# A nanobody against a glutaredoxin-like protein

The target was a glutaredoxin-like protein with this sequence: MSNHVTLYTTTWCPFCQRLTKALDRTNTPYTNIDVEQDLDAAAWVESVNDGNRVVPTVKYSDGTHATNPPASEVRRKLEELSS

The starting nanobody had this sequence: QVQLVESGGGLVQAGGSLRLSCAVSGRISSSNDMGWFRQAPGKEREFVATISGIGGSTLYADSVKGRFTISRDTAKNMVFLQMNSLKIEDTALYYCAVFNLYRGAGGNLGIENIYWGQGTQVTVSS

Computed backbone of the complex, before any changes:
Amino acid sequence: MSNHVTLYTTTWCPFCQRLTKALDRTNTPYTNIDVEQDLDAAAWVESVNDGNRVVPTVKYSDGTHATNPPASEVRRKLEELSS
Amino acid sequence: QVQLVESGGGLVQAGGSLRLSCAVSGRISSSNDMGWFRQAPGKEREFVATISGIGGSTLYADSVKGRFTISRDTAKNMVFLQMNSLKIEDTALYYCAVFNLYRGAGGNLGIENIYWGQGTQVTVSS
Repeated sequence: MSNHVTLYTTTWCPFCQRLTKALDRTNTPYTNIDVEQDLDAAAWVESVNDGNRVVPTVKYSDGTHATNPPASEVRRKLEELSS
Repeated sequence: QVQLVESGGGLVQAGGSLRLSCAVSGRISSSNDMGWFRQAPGKEREFVATISGIGGSTLYADSVKGRFTISRDTAKNMVFLQMNSLKIEDTALYYCAVFNLYRGAGGNLGIENIYWGQGTQVTVSS
């Protein structure tokens, strides 16, 4: 199964935790990358947020991204990418 | 840049209280958000409380609601954490932080550009 959704998070961010909890509750598949453990991931997040390391940020398999999306948007995008 | 100095940590018996202080200096504005995080040995750093720069809105981790109170003194660029009814599991290194709450699409909040203090140790004994 291809991974369509990658979350860029930190372990301490409550908004990251809220997003992952909501996605887990609906069994929405995703990959999670801790930007404090991956310098290339951190650089990418900064590149799509005007130089700011903003968490959570989501990257999709079609090359698009979303900063701080609600879980419903992530689920909708995944359905689109899976069809 | 931004300097954060925590104080007020120490050893306290379970059920006791402590008040943490954090003095913030450098390139900050009154609209910056501030908060407290903690890290117990062998665990990931976790969110404790935040207070917004504008409006003074607060948010707490479920584990500390009703026991901890965050406040700030905007004129002195200080943030405080009043910790009551302390439990052994509250033992951790407590970090002050300055950051910005970032509103994304659909109104969800995120965090950008966090700066950390060095931390102050809180140890709760039985």

All structures and outcomes described here were computed, not measured by experiment.

## CDR3 beside the target's P70, V54 and N68

The first mutant carried G106Y in the binder's CDR3 loop (numbering is sequential along each chain). The glycine had made no consistent contact with the target. Once G106Y was in the sequence, predicted affinity was higher, and the mutant replaced the starting design as the baseline. The tyrosine lay against target P70. Aromatic rings pair well with proline, so this added surface probably explained the gain, although a main-chain hydrogen bond also appeared between binder N113 and target R53.

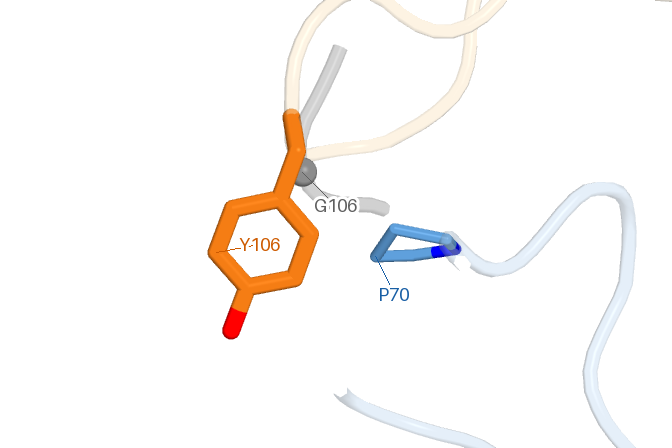
G106Y near target P70, with the old side chain in gray, the new one in orange and target residues in blue. These views use one predicted model apiece and draw its polar contacts as dashes; the text follows the consensus of the predictions, so the two can differ.

Y102L replaced a CDR3 tyrosine that rested on target V54 and T67. For this edit, predicted binding was far lower, and the tyrosine stayed. The mutant could not be placed reliably on the target, so there were no contacts to explain the loss.

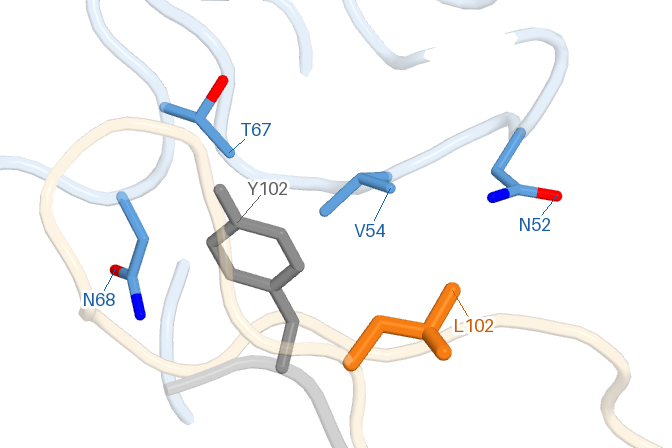
Y102L with target N52, V54, T67 and N68.

E112L put a hydrophobic side chain in place of a CDR3 glutamate lying against target N52 and V54. The mutant was predicted to bind more loosely than the baseline and was set aside. Its bound arrangement was uncertain, but removing the charge while keeping similar bulk apparently did not help.

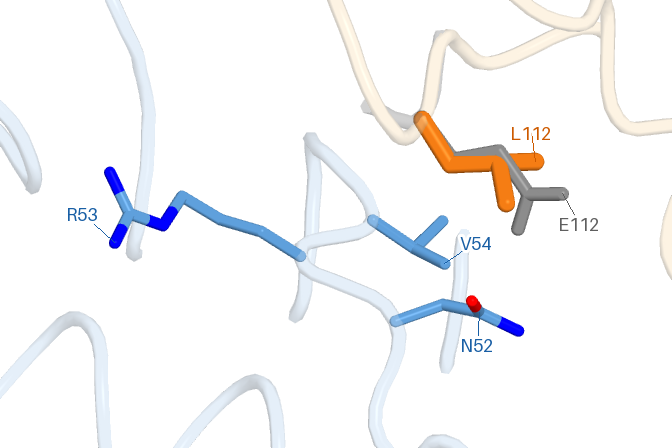
E112L with target N52, R53 and V54.

G104A added a methyl group to a CDR3 glycine that only grazed target N68. With this edit on the binder, computed binding went down, and the glycine was kept. The alanine did make fuller contact with N68, so the cost may have lain in the loop itself, since glycine allows backbone conformations that strain other residues.

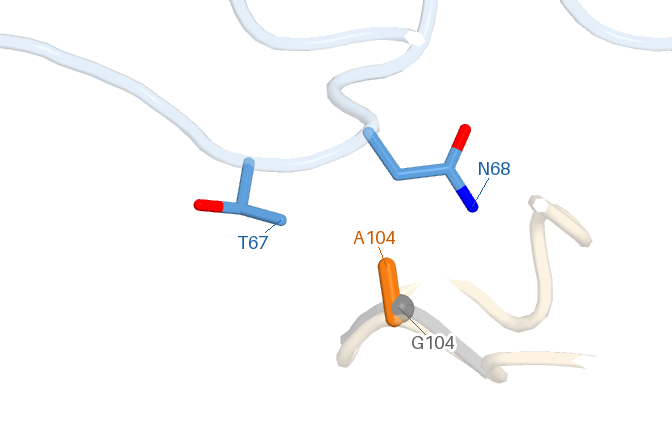
G104A beside target T67 and N68.

## The aromatic surface at target W12 and F15

I111N altered a CDR3 isoleucine that touched target W12 and F15 and shared a main-chain hydrogen bond with target V55. Compared with the baseline, its modelled binding was judged far worse, and the edit was dropped. No dependable pose emerged. A polar amide was probably a poor substitute for a hydrocarbon side chain against these aromatic rings.

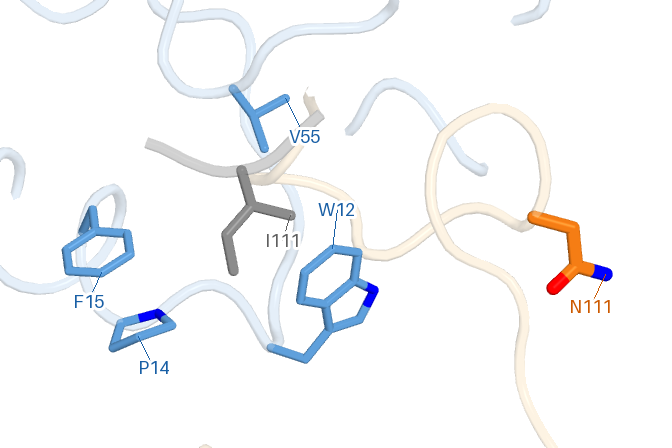
I111N, laid onto the earlier design's pose, with target W12, P14, F15 and V55.

L109I moved the branch point of a CDR3 leucine that contacted target F15 and hydrogen-bonded through its backbone to target N68. With isoleucine in the sequence, predicted affinity was lower, so leucine remained. The F15 contact survived, but the hydrogen bond did not. Branching next to the backbone may have nudged the main chain out of position.

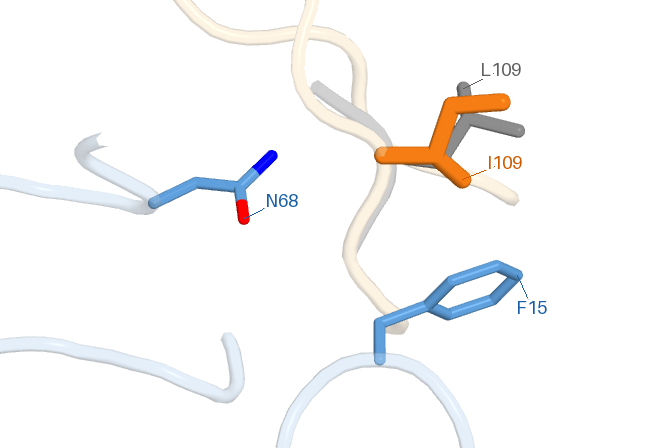
L109I with target F15 and N68.

## The target loops bearing V54, N68 and W12

E112A shortened the binder glutamate that lay against target N52 and V54. For this edit, predicted binding was far higher, and it joined G106Y in the baseline. The alanine touched only V54. Because leucine had also removed the charge and fared worse, small size seemed the likelier benefit: a methyl group could meet the valine without crowding the surrounding loop.

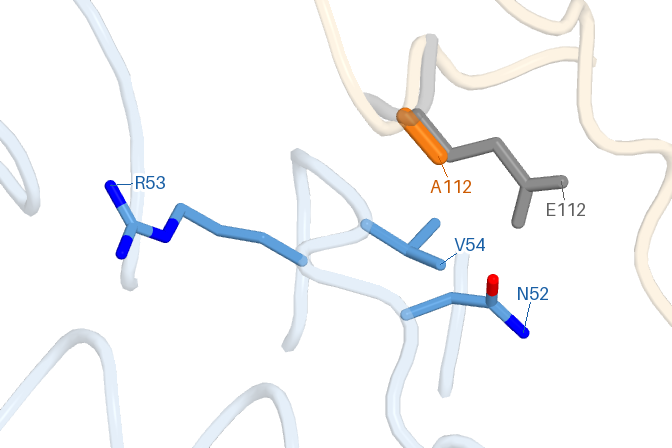
E112A with target N52, R53 and V54.

G104S returned to the binder glycine, which now brushed target T67 and N68. The mutant was expected to bind more loosely than the baseline and was not kept. Serine settled against N68 and hydrogen-bonded to its backbone. Both alanine and serine had thus added contact yet lost ground, suggesting that the loop needed glycine's flexibility or lack of bulk.

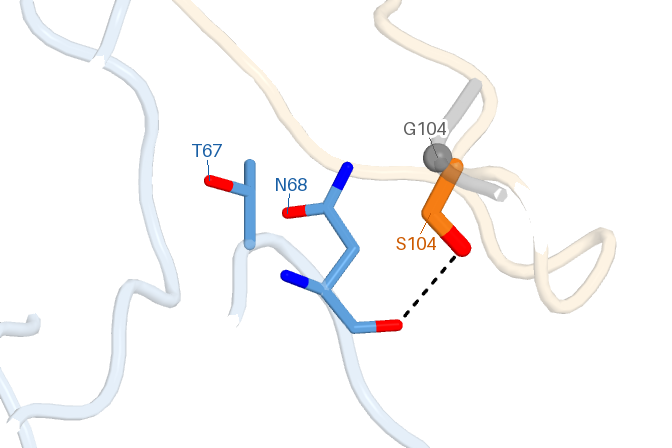
G104S beside target T67 and N68.

A112D placed a short acidic side chain where the binder's alanine met target V54. This edit sent computed binding sharply down, and alanine was retained. Aspartate reached target N52 as well as V54, as glutamate had. That wider contact plausibly came at the price of crowding and of stripping water from a carboxylate.

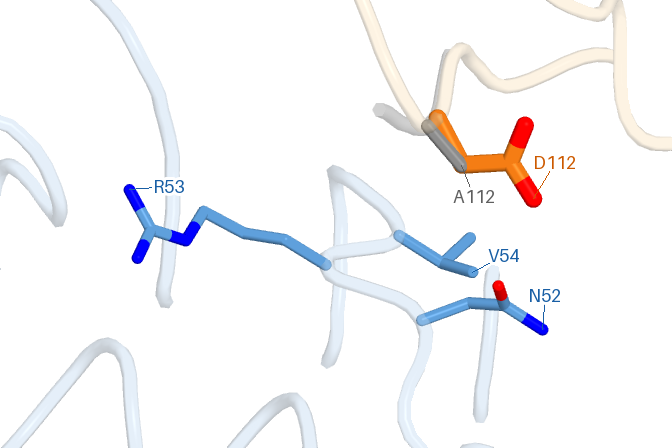
A112D with target N52, R53 and V54.

I114L changed a residue near the end of CDR3 that leaned on target W12. Against the baseline, its predicted binding was judged far worse, and isoleucine stayed. Leucine still touched W12, but the binder's framework residue R45 no longer did. The different branching may have disturbed how neighboring side chains fitted around the tryptophan.

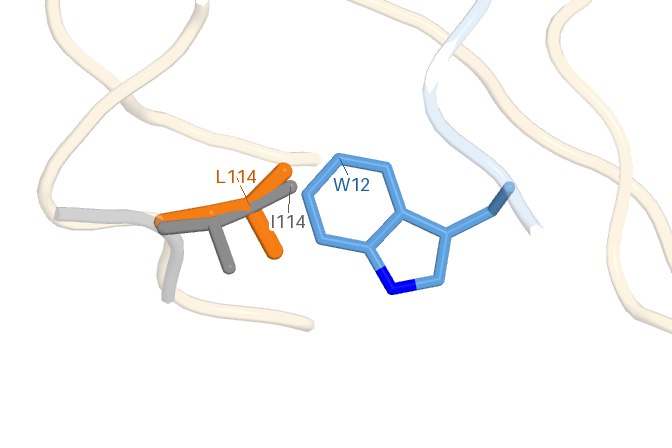
I114L beside target W12.

Y102N replaced the binder tyrosine that touched target V54 and T67 and hydrogen-bonded through its backbone to target N68. Once asparagine was in place, predicted affinity was about the same, and the baseline stood. The asparagine lost T67, kept the other contacts and added a further hydrogen bond to N68. Either that bond compensated, or the ring had contributed little.

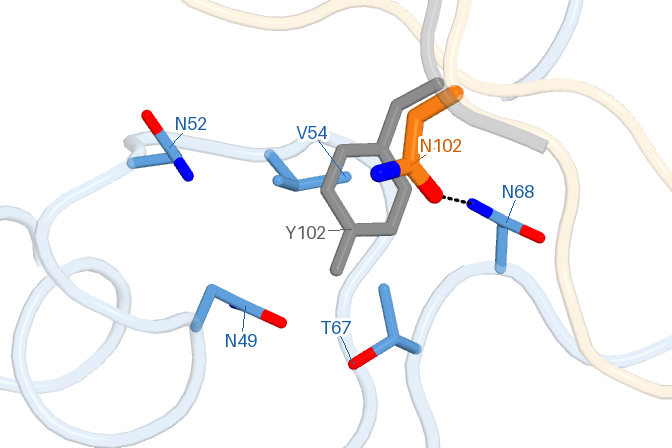
Y102N with target N49, N52, V54, T67 and N68.

A112Q introduced a long, neutral side chain at the binder alanine facing target V54. For this mutant, modelled binding was far lower, and the edit was discarded. Glutamine contacted target N52 and V54, while binder Y102 gained contact with target N68. Since glutamine is uncharged, the result strengthened the inference that size mattered at position 112.

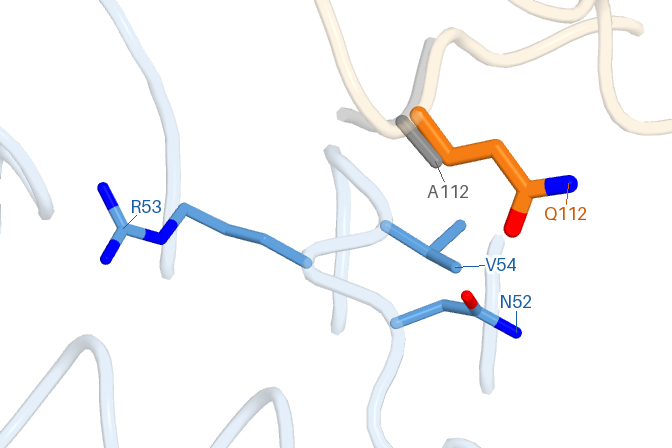
A112Q with target N52, R53 and V54.

## Around target P56, P69 and P70

Y106F removed the hydroxyl from the binder tyrosine, which by then lay across target P69, P70 and E73. The mutant was predicted to be on par with the baseline, and tyrosine was kept. Phenylalanine touched the same residues, which suggested that the ring supplied most of the benefit in this baseline.

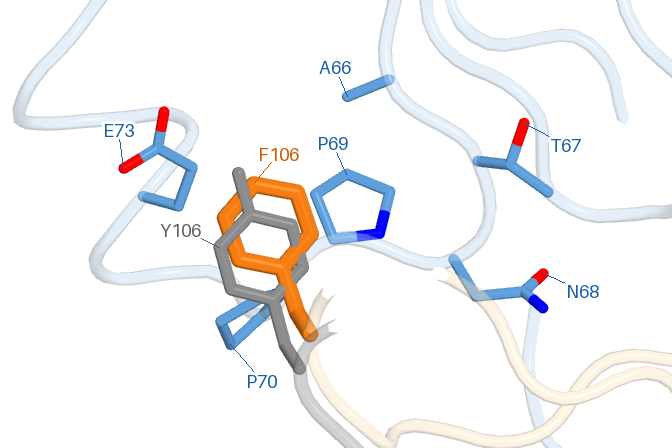
Y106F with target A66, T67, N68, P69, P70 and E73.

G110A added a methyl group to a CDR3 glycine in faint contact with target F15, V55, P56 and N68. With this edit, computed binding went up, and the mutant became the baseline. The alanine itself only skimmed target F15, V54, V55, P56 and T67. Elsewhere, binder Y106 gained a hydrogen bond to target E73, and the backbone of binder L109 bonded to target N68. Binder Y102 lost its own backbone bond to N68, and binder N108 left target P70. The gain may therefore have come from a resettling of the loop more than from direct packing.

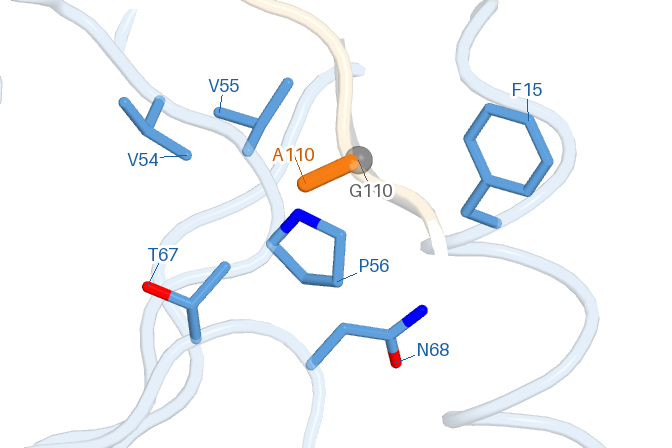
G110A with target F15, V54, V55, P56, T67 and N68.

## CDR3 against the target's W12, F15 and N52

I111M exchanged the binder isoleucine on target W12 and F15 for a longer, unbranched side chain. Its predicted binding was judged roughly equivalent to that of the baseline, which was retained. Methionine kept both aromatic contacts and the main-chain bond to target V55, and also reached target P14. Taken with I111N, this suggested that hydrophobic character mattered more here than exact shape.

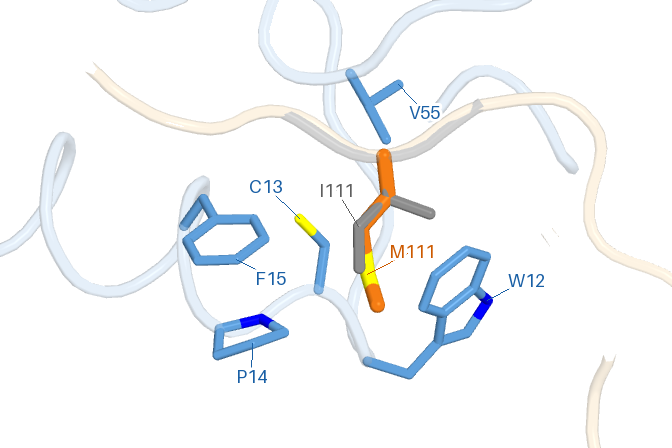
I111M with target W12, C13, P14, F15 and V55.

Y102G removed the binder side chain that now touched target N52 and V54 and hydrogen-bonded to N52. With glycine in the sequence, predicted affinity was essentially unchanged, and the edit was not carried forward. Glycine made no lasting contact, while binder N113 gained a main-chain bond to target R53. The tyrosine thus appeared dispensable. The earlier loss with leucine may have reflected that residue's shape or the different baseline.

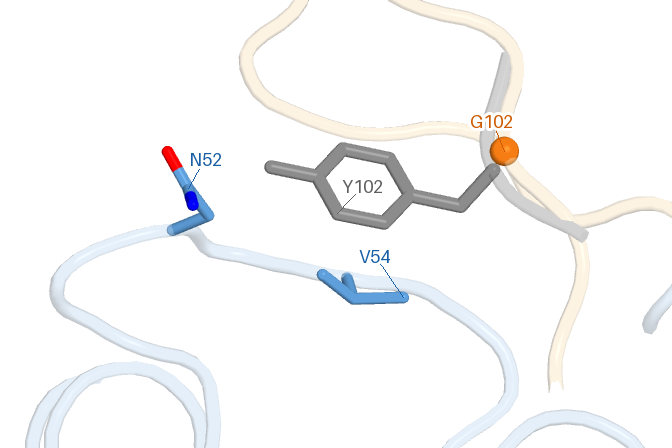
Y102G with target N52 and V54.

I114V trimmed the binder isoleucine resting on target W12. The mutant was expected to bind about as tightly as the baseline, and isoleucine remained. Valine still met W12, and binder I111 gained contact with target C13. Valine and isoleucine both branch at the beta carbon, whereas leucine does not, which may explain the pattern at this position.

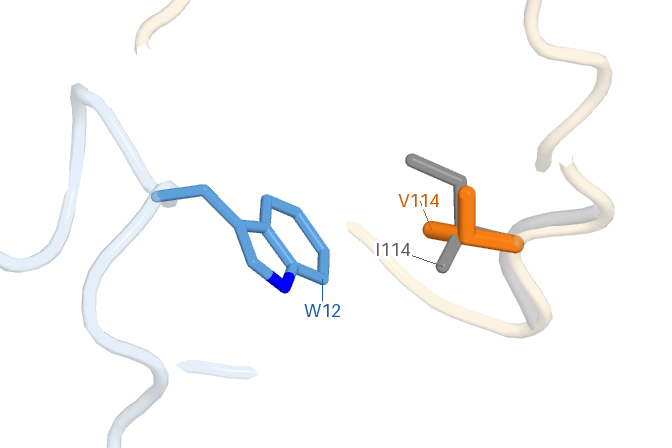
I114V beside target W12.

L101I reshaped a CDR3 leucine that touched target F15. The edit left computed binding about level, and the baseline was unchanged. Isoleucine made no persistent contact with the target, so the leucine's contact with F15 had probably contributed little.

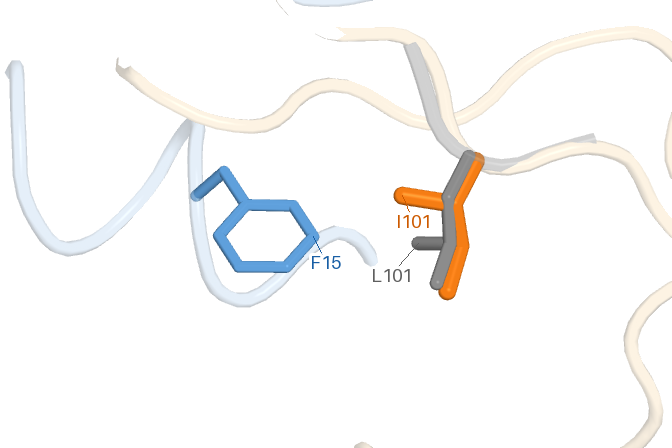
L101I near target F15.

## The interface as a whole

The best design combined G106Y, G110A and E112A and was predicted to bind far better than the starting nanobody, with a confidently modelled interface. Its sequence was: QVQLVESGGGLVQAGGSLRLSCAVSGRISSSNDMGWFRQAPGKEREFVATISGIGGSTLYADSVKGRFTISRDTAKNMVFLQMNSLKIEDTALYYCAVFNLYRGAYGNLAIANIYWGQGTQVTVSS

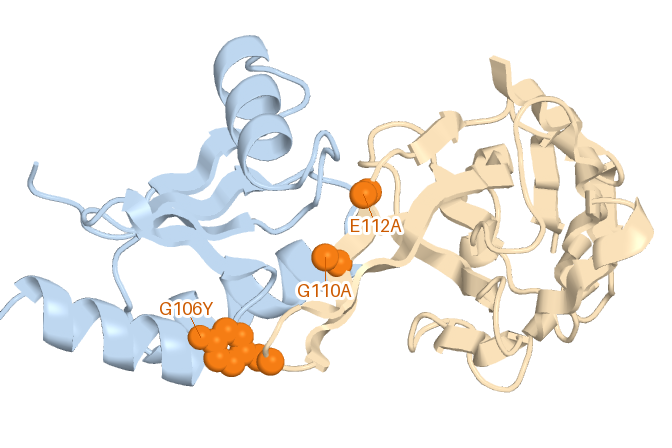
The final complex, with the target in pale blue, the binder in pale orange and the side chains that differ from the start as orange spheres.

The predictions favored hydrophobic cover for target W12 and F15. On the binder, that meant isoleucine or methionine at 111, a beta-branched isoleucine or valine at 114, and leucine at 109. The backbones of binder residues 111 and 109 added hydrogen bonds to target V55 and N68, respectively. Other binder contacts went untested: F37 and W116 on W12, F47 on P14, L59 on F15, and hydrogen bonds from E44 to T11, N108 to N68, and N113 to N52 and R53.

Elsewhere in CDR3, the predictions favored an aromatic ring at 106 over target P69 and P70, alanine at 110 and 112, and glycine at 104. Positions 101 and 102 were more permissive, apart from leucine at 102 in an early baseline. The changes to avoid were larger side chains at 104 or 112, a polar residue such as asparagine at 111, and swaps between leucine and isoleucine at 109 or 114. Near target V54 and N68, a small residue was repeatedly predicted to serve better than a larger one that touched more of the target.